# Designing a nanobody against UPF0250 protein Pfl01_4965

The target is UPF0250 protein Pfl01_4965 from Pseudomonas fluorescens.

Target sequence: MTDTEVKAPKIEFPQVDYPVKVISDTGVGNKDKIIDIVKKHARINDERVDERQSSNGKYTTIQLHIVATDQDQLYNINSELRATGFVHMVL

Starting nanobody, numbered sequentially along the chain: QLQLVESGGGLVQAGGSMRLSCAASGTITELIMGWHRQAPGKQRELVAKIDSFLPEYDDSVKGRFTISRDNTKNTVYLQMNSLKVEDTAVYYCAAEAFDGDFYTYWGQGTQVTVSS

A model of the two together, with the target as the first chain:
């Protein structure tokens, strides 16, 4: 047997301090749009938002911390962020 | 330097199923993982990719292929069902990373041959 029959465990919910990292194009208002999208689906800790630009200024990384309640919530956040056209990774 | 090794390819009859695996030499948690394929004389094309858990598929494989990841095993899978002769290609695992800019790591590929 070359593979186990045990699947990886699902994320146990809720996760009260779940990190979400978003890599996007740098642009005026992009951070606010990202935060607004995440807030539609989850409570966030506004005091724990970190922002960093790439060295050439083309990309911005935003790290948020949310209360994650279920997989559909995380799916919807990811899907809506990607639909902006300026978000390239949601980690 | 991240290394990716594909396995699970081979010969399969049309209508059959096959599961590909891609083992990574390091953590894949903050990577976009994907599968690409290249048929003879054609350019390499995206088949499927997945970030944390949101998959995206090429239209030609929607409903037939499923990408999944196991971050604890640093492994990505491609379940291929209802295989067609036109799915014949070398399948490559890819990892997209960000460190100030975007770059891609590639595996060496595994041959999938679908016979009629």
């Amino acid at each position: 047997m070359t593979d186990t029959e045990v699947k990886a465990p699902k994320i146990e919910f809720p996760q009260v301090d779940y990190p979400v990292k978003v890599i996007s194009d740098t642009g005026v208002g992009n951070k606010d749009k990202i935060i607004d999208i995440v807030k539609k689906h989850a409570r966030i800790n506004d005091e724990r938002v970190d922002e960093r630009q790439s060295s050439n200024g083309k990309y911005t990384t935003i790290q948020l911390h949310i209360v994650a309640t279920d997989q559909d919530q995380l799916y919807n956040i990811n899907s809506e962020l990607r639909a902006t056209g300026f978000v390239h990774m949601v980690l | 330097q991240l290394q990716l090794v594909e396995s699970g390819g081979g010969l399969v009859q049309a209508g059959g199923s096959m599961r590909l695996s891609c083992a990574a030499s390091g953590t894949i948690t903050e990577l976009i993982m994907g599968w690409h394929r290249q048929a003879p004389g054609k350019q390499r094309e995206l088949v499927a990719k997945i970030d944390s858990f949101l998959p995206e598929y090429d239209d030609s494989v929607k409903g037939r292929f499923t990408i999944s990841r196991d971050n604890t095993k640093n492994t990505v899978y491609l379940q291929m069902n209802s295989l067609k002769v036109e799915d014949t290609a070398v399948y490559y695992c890819a990892a997209e990373a960000f460190d100030g800019d975007f770059y891609t790591y590639w595996g060496q590929g595994t041959q999938v041959t679908v016979s009629s």

Every structure and effect described here is computed, and none comes from measurement.

## K49Y and E56Q

In the starting nanobody, our first reference, CDR2 residue K49 sits near the like-charged target R82, while binder E56 forms a salt bridge with that arginine. Replacing both is predicted to be tolerated, without a gain, so the reference stays.

The binder shifts: its Y49 hydrogen-bonds to target R82, and its Q56 grazes target Y75 and N78. Binder D51 also loses its salt bridge to the arginine. Less repulsion may be offsetting less attraction.

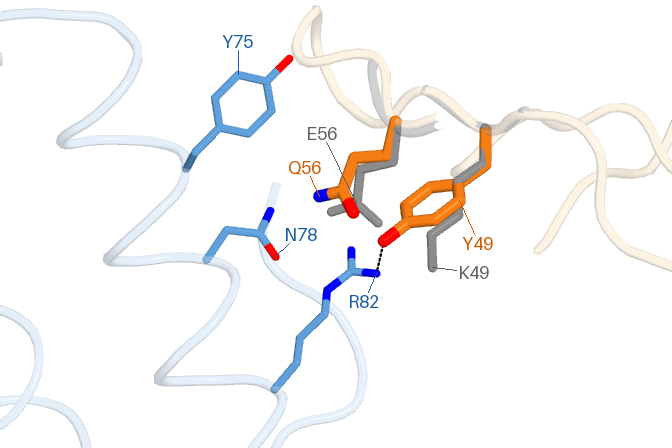
E56Q and K49Y near target Y75, N78 and R82, with the old binder overlaid on the new pose, old side chains in gray, new ones in orange and target residues in blue. These views use one predicted model apiece and draw its polar contacts as dashes; a bond that most other predictions lack is treated as absent in the text.

## S52F

Binder S52, in CDR2, hydrogen-bonds to the backbone of target V90. With phenylalanine here, predicted binding is about the same, and the substitution is not kept.

The ring lies against target Y18 and L91, and neighboring binder F53 reaches target I11 and Q71. The added packing plausibly compensates for the missing hydroxyl.

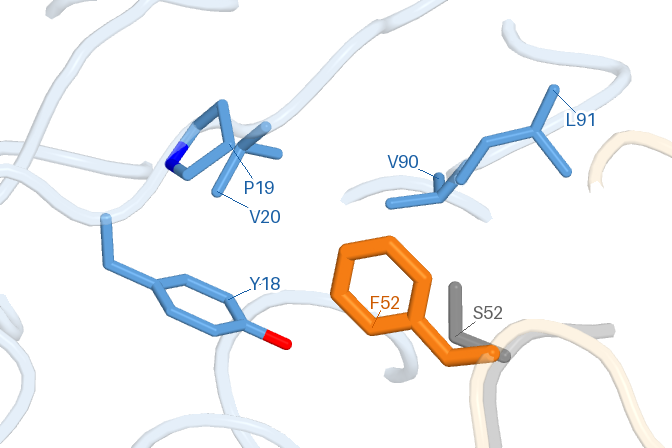
S52F among target Y18, P19, V20, V90 and L91.

## K49E

This variant reverses the charge of binder K49, beside target R82. The substitution is predicted to weaken binding and is dropped.

No reliable binding arrangement emerges, so contacts cannot explain the result. Opposite charges look attractive on paper, but binder D51 and E56 already engage this arginine, and another acid may crowd them.

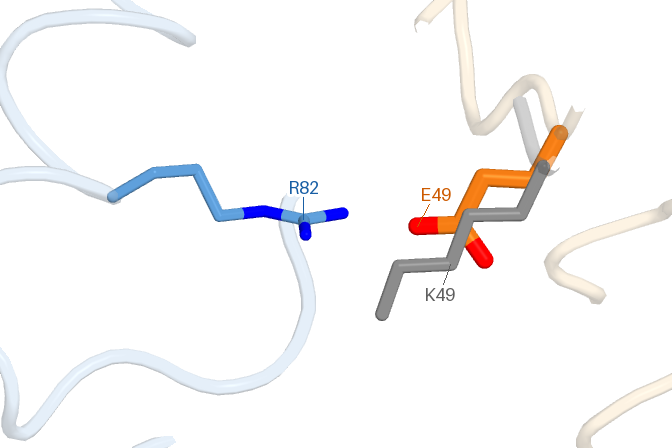
K49E beside target R82.

## D51Y and G100T

Binder D51, in CDR2, hydrogen-bonds to target N78 and pairs with target R82, while G100, in CDR3, only brushes target S54 and Y59. The predicted effect of changing both is strongly negative, and the reference stands.

The binder cannot be placed with confidence. Trading a small, well-connected acid for a bulky ring is a likely cause, although losing glycine's flexibility could also matter.

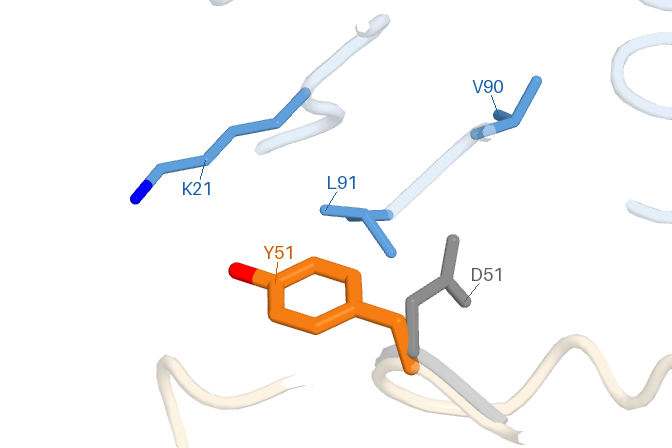
D51Y with target K21, V90 and L91, the old binder overlaid on the new pose.

## S52P

Proline now replaces binder S52, the hydrogen-bond partner of target V90. It is predicted to be damaging and is set aside.

The modelled placement is too uncertain to interpret. Since phenylalanine is tolerated here, the trouble probably lies in the backbone: proline restricts its shape and has no amide hydrogen to donate.

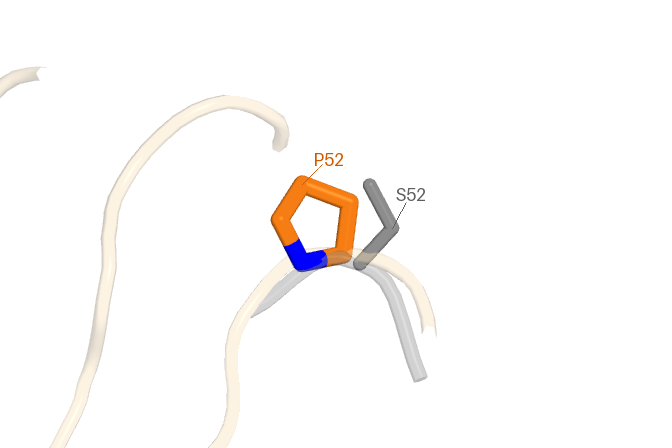
S52P, with the old binder overlaid on the new pose and no target residue near enough to draw.

## F102L

In CDR3, binder F102 rests against target I23, Y59, H88 and M89, all in strands. Leucine is predicted to be tolerated but no better, leaving the reference unchanged.

The smaller side chain still meets target Y59 and H88. Elsewhere, binder E30 loses its salt bridge to target K21, while binder F53 gains contacts with target Y18 and Y75. These changes may roughly cancel.

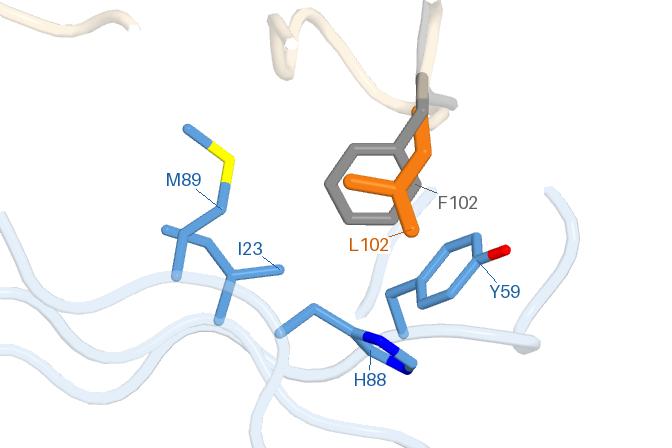
F102L against target I23, Y59, H88 and M89.

## L31N and I32L

Both substitutions fall in CDR1, where L31 lightly touches target L91 and I32 leans on target M89. Together they are predicted to strengthen binding, and this variant becomes the reference.

Each new residue keeps its predecessor's partner. Around them, binder S52 gains a backbone-to-backbone hydrogen bond with target V90, binder D51 settles against the same valine, and binder E96 meets target M89. The pair may seat the nanobody better along this strand, though this variant alone cannot divide the credit.

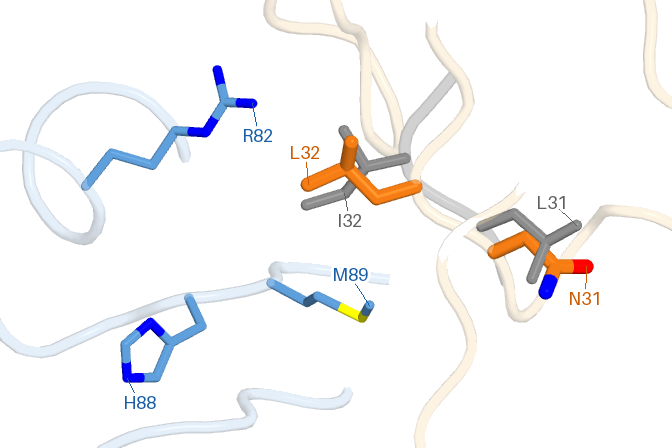
I32L and L31N with target R82, H88 and M89.

## L32D and F98Y

Binder L32 contacts target M89, and F98, in CDR3, lies on target I23 and Y59. The double substitution has a negative predicted effect and is not carried forward.

Binder D32 forms a salt bridge with target R82, and binder Y98 adds target M89 to the ring's partners. However, the nanobody shifts, losing the backbone pairing with target V90 and the salt bridge to target K21. The new charge pair may pull it out of register, but the tyrosine could contribute too.

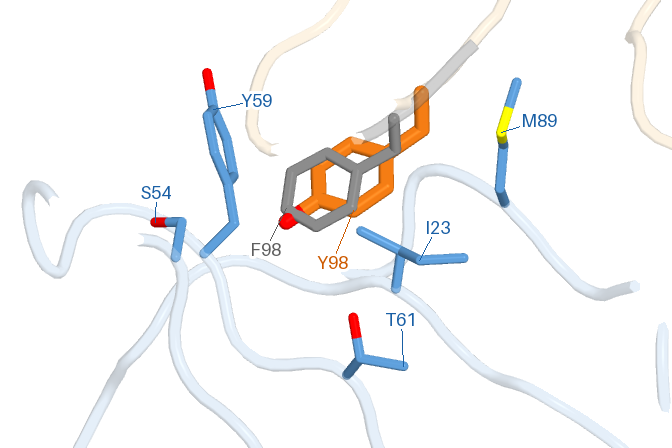
F98Y among target I23, S54, Y59, T61 and M89.

## L54Y

Binder L54, in CDR2, sits on a target helix, touching its Y75, N78, S79 and R82. Tyrosine is predicted to be advantageous and joins L31N and I32L in the reference.

The ring covers target Y75, N78 and S79, so new partners do not explain the gain. A broad aromatic face with a polar tip may simply suit this partly polar surface better than leucine does.

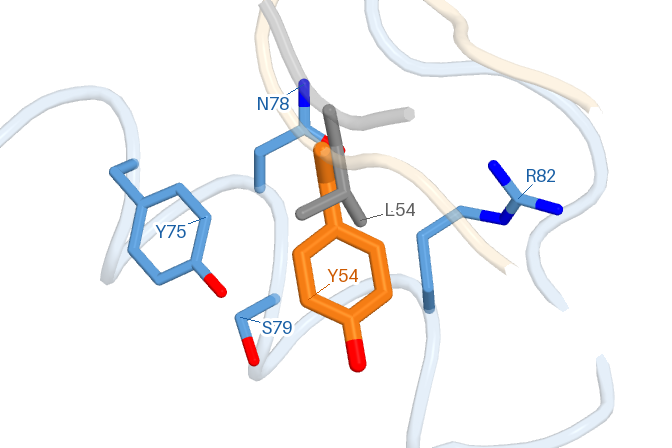
L54Y beside target Y75, N78, S79 and R82.

## F102M

Methionine replaces binder F102, whose ring spans target I23, Y59, H88 and M89. This is predicted to weaken binding, so phenylalanine stays.

Only target Y59 and M89 remain in contact with the side chain. Leucine also loses partners yet is tolerated in the earlier reference, so the cost may reflect methionine's flexibility or its lost contact with target H88.

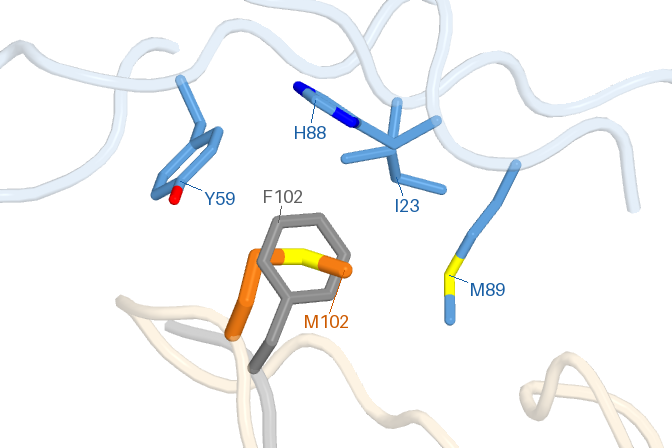
F102M with target I23, Y59, H88 and M89.

## L32I

This variant returns binder L32, which rests on target M89, to the original isoleucine while keeping binder N31. The predicted effect is negative, and leucine is retained.

Isoleucine still reaches the methionine, but binder D51 loses both its packing and its hydrogen bond with target V90. Leucine therefore seems to matter in its own right, perhaps because isoleucine's branch next to the backbone changes how nearby CDR2 sits.

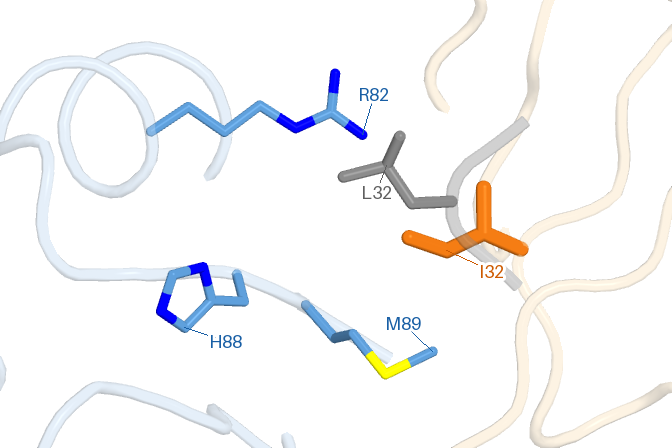
L32I near target R82, H88 and M89.

## F98W

Tryptophan enlarges the ring at binder F98, which contacts target I23 and Y59. The substitution is predicted to be severely damaging and is discarded.

The variant has no dependable modelled placement. One possibility is that the fused rings are too large for the space against the target's strands.

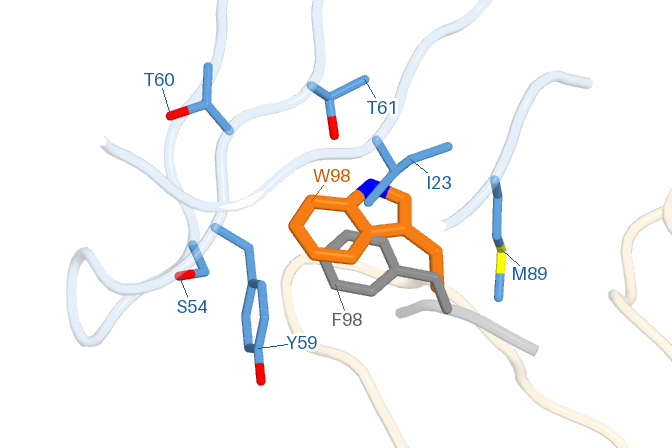
F98W among target I23, S54, Y59, T60, T61 and M89.

## Y54L and F102I

Binder Y54, on target Y75, N78 and S79, reverts to leucine, and isoleucine replaces binder F102, on target I23, Y59, H88 and M89. The combination is predicted to weaken binding, so the reference holds.

Binder L54 adds packing and a backbone hydrogen bond with target R82, while binder I102 loses target I23. Undoing the favorable tyrosine could account for the decline, and isoleucine's share is unknown.

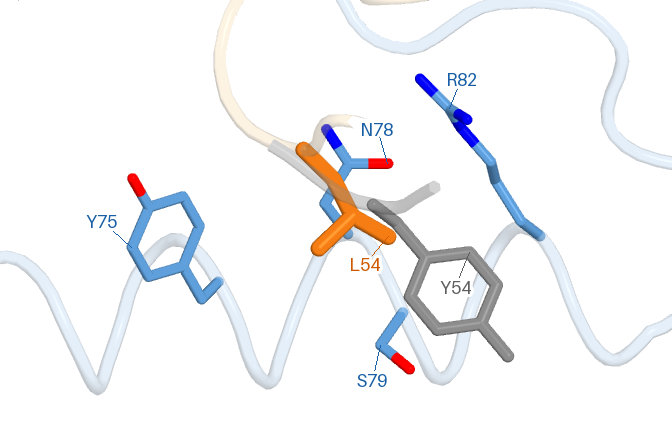
Y54L beside target Y75, N78, S79 and R82.

## T29S

Binder T29, in CDR1, makes only glancing contact with target L91. Trimming it to serine is predicted to strengthen binding, and the variant becomes the reference.

Serine is just as peripheral, so its own contacts do not explain the result. Farther away, binder D51 now presses against target R82 and framework residue D70 against target P9, which may reflect a subtle adjustment in seating.

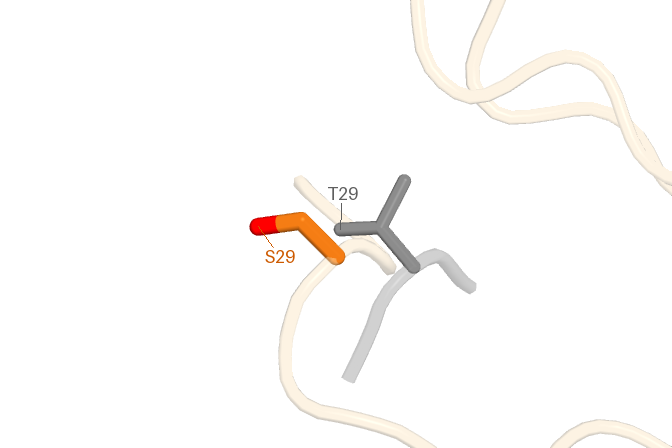
T29S, with no target residue close enough to draw.

## K49Q

Glutamine removes the positive charge of binder K49, still close to target R82. The predicted effect is strongly negative, and lysine stays.

Glutamine hardly reaches the arginine. Binder D51 loses packing against target N78 and R82, and framework residue R19 leaves target V6, although other CDR2 residues gain contacts. Lysine may help organize this region. Its charge is unlikely to be the whole story, since tyrosine is tolerated here alongside E56Q.

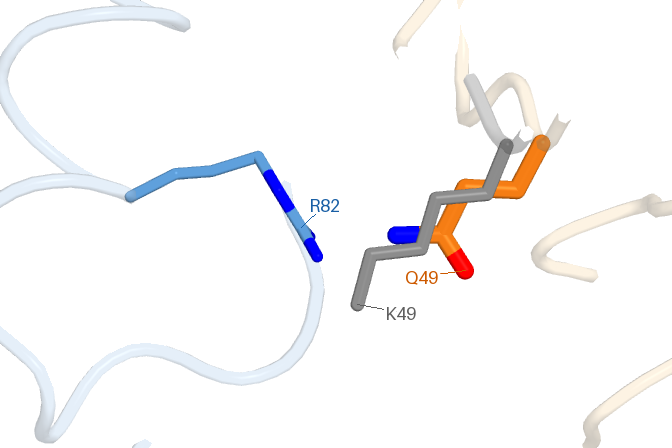
K49Q beside target R82.

## The final design: T29S, L31N, I32L and L54Y

The best design carries these four substitutions. It is predicted to bind far better than the starting nanobody, though its modelled interface is only moderately certain.

Final sequence: QLQLVESGGGLVQAGGSMRLSCAASGTISENLMGWHRQAPGKQRELVAKIDSFYPEYDDSVKGRFTISRDNTKNTVYLQMNSLKVEDTAVYYCAAEAFDGDFYTYWGQGTQVTVSS

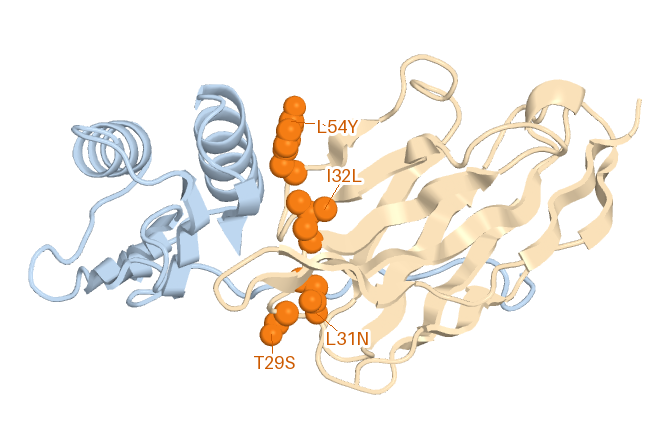
The final complex, with the target in pale blue, the binder in pale orange and side chains that differ from the start as orange spheres.

## What this target wants from a binder

The predictions favor a CDR2 that bridges the target's helix and its terminal strand. Binder D51 and E56 supply acids for target R82, and binder D51 and S52 hydrogen-bond to the backbone of target V90. Aromatic residues complete the patch, with binder F53 on target I11, Y18 and L74, and tyrosine preferred over leucine at binder position 54.

Against the target's strands, the models favor hydrophobic side chains of the right shape: leucine at binder position 32 for target M89, and phenylalanines at binder positions 98 and 102 for target I23 and Y59. At the edge, binder E30 pairs with target K21, and serine is preferred over threonine at binder position 29.

In the binder, the predictions argue against proline at 52, tryptophan at 98, methionine at 102, and glutamate or glutamine at 49, however tempting it is to remove that like-charge pairing. D51Y and L32D are also suspect, though each appears only alongside another substitution.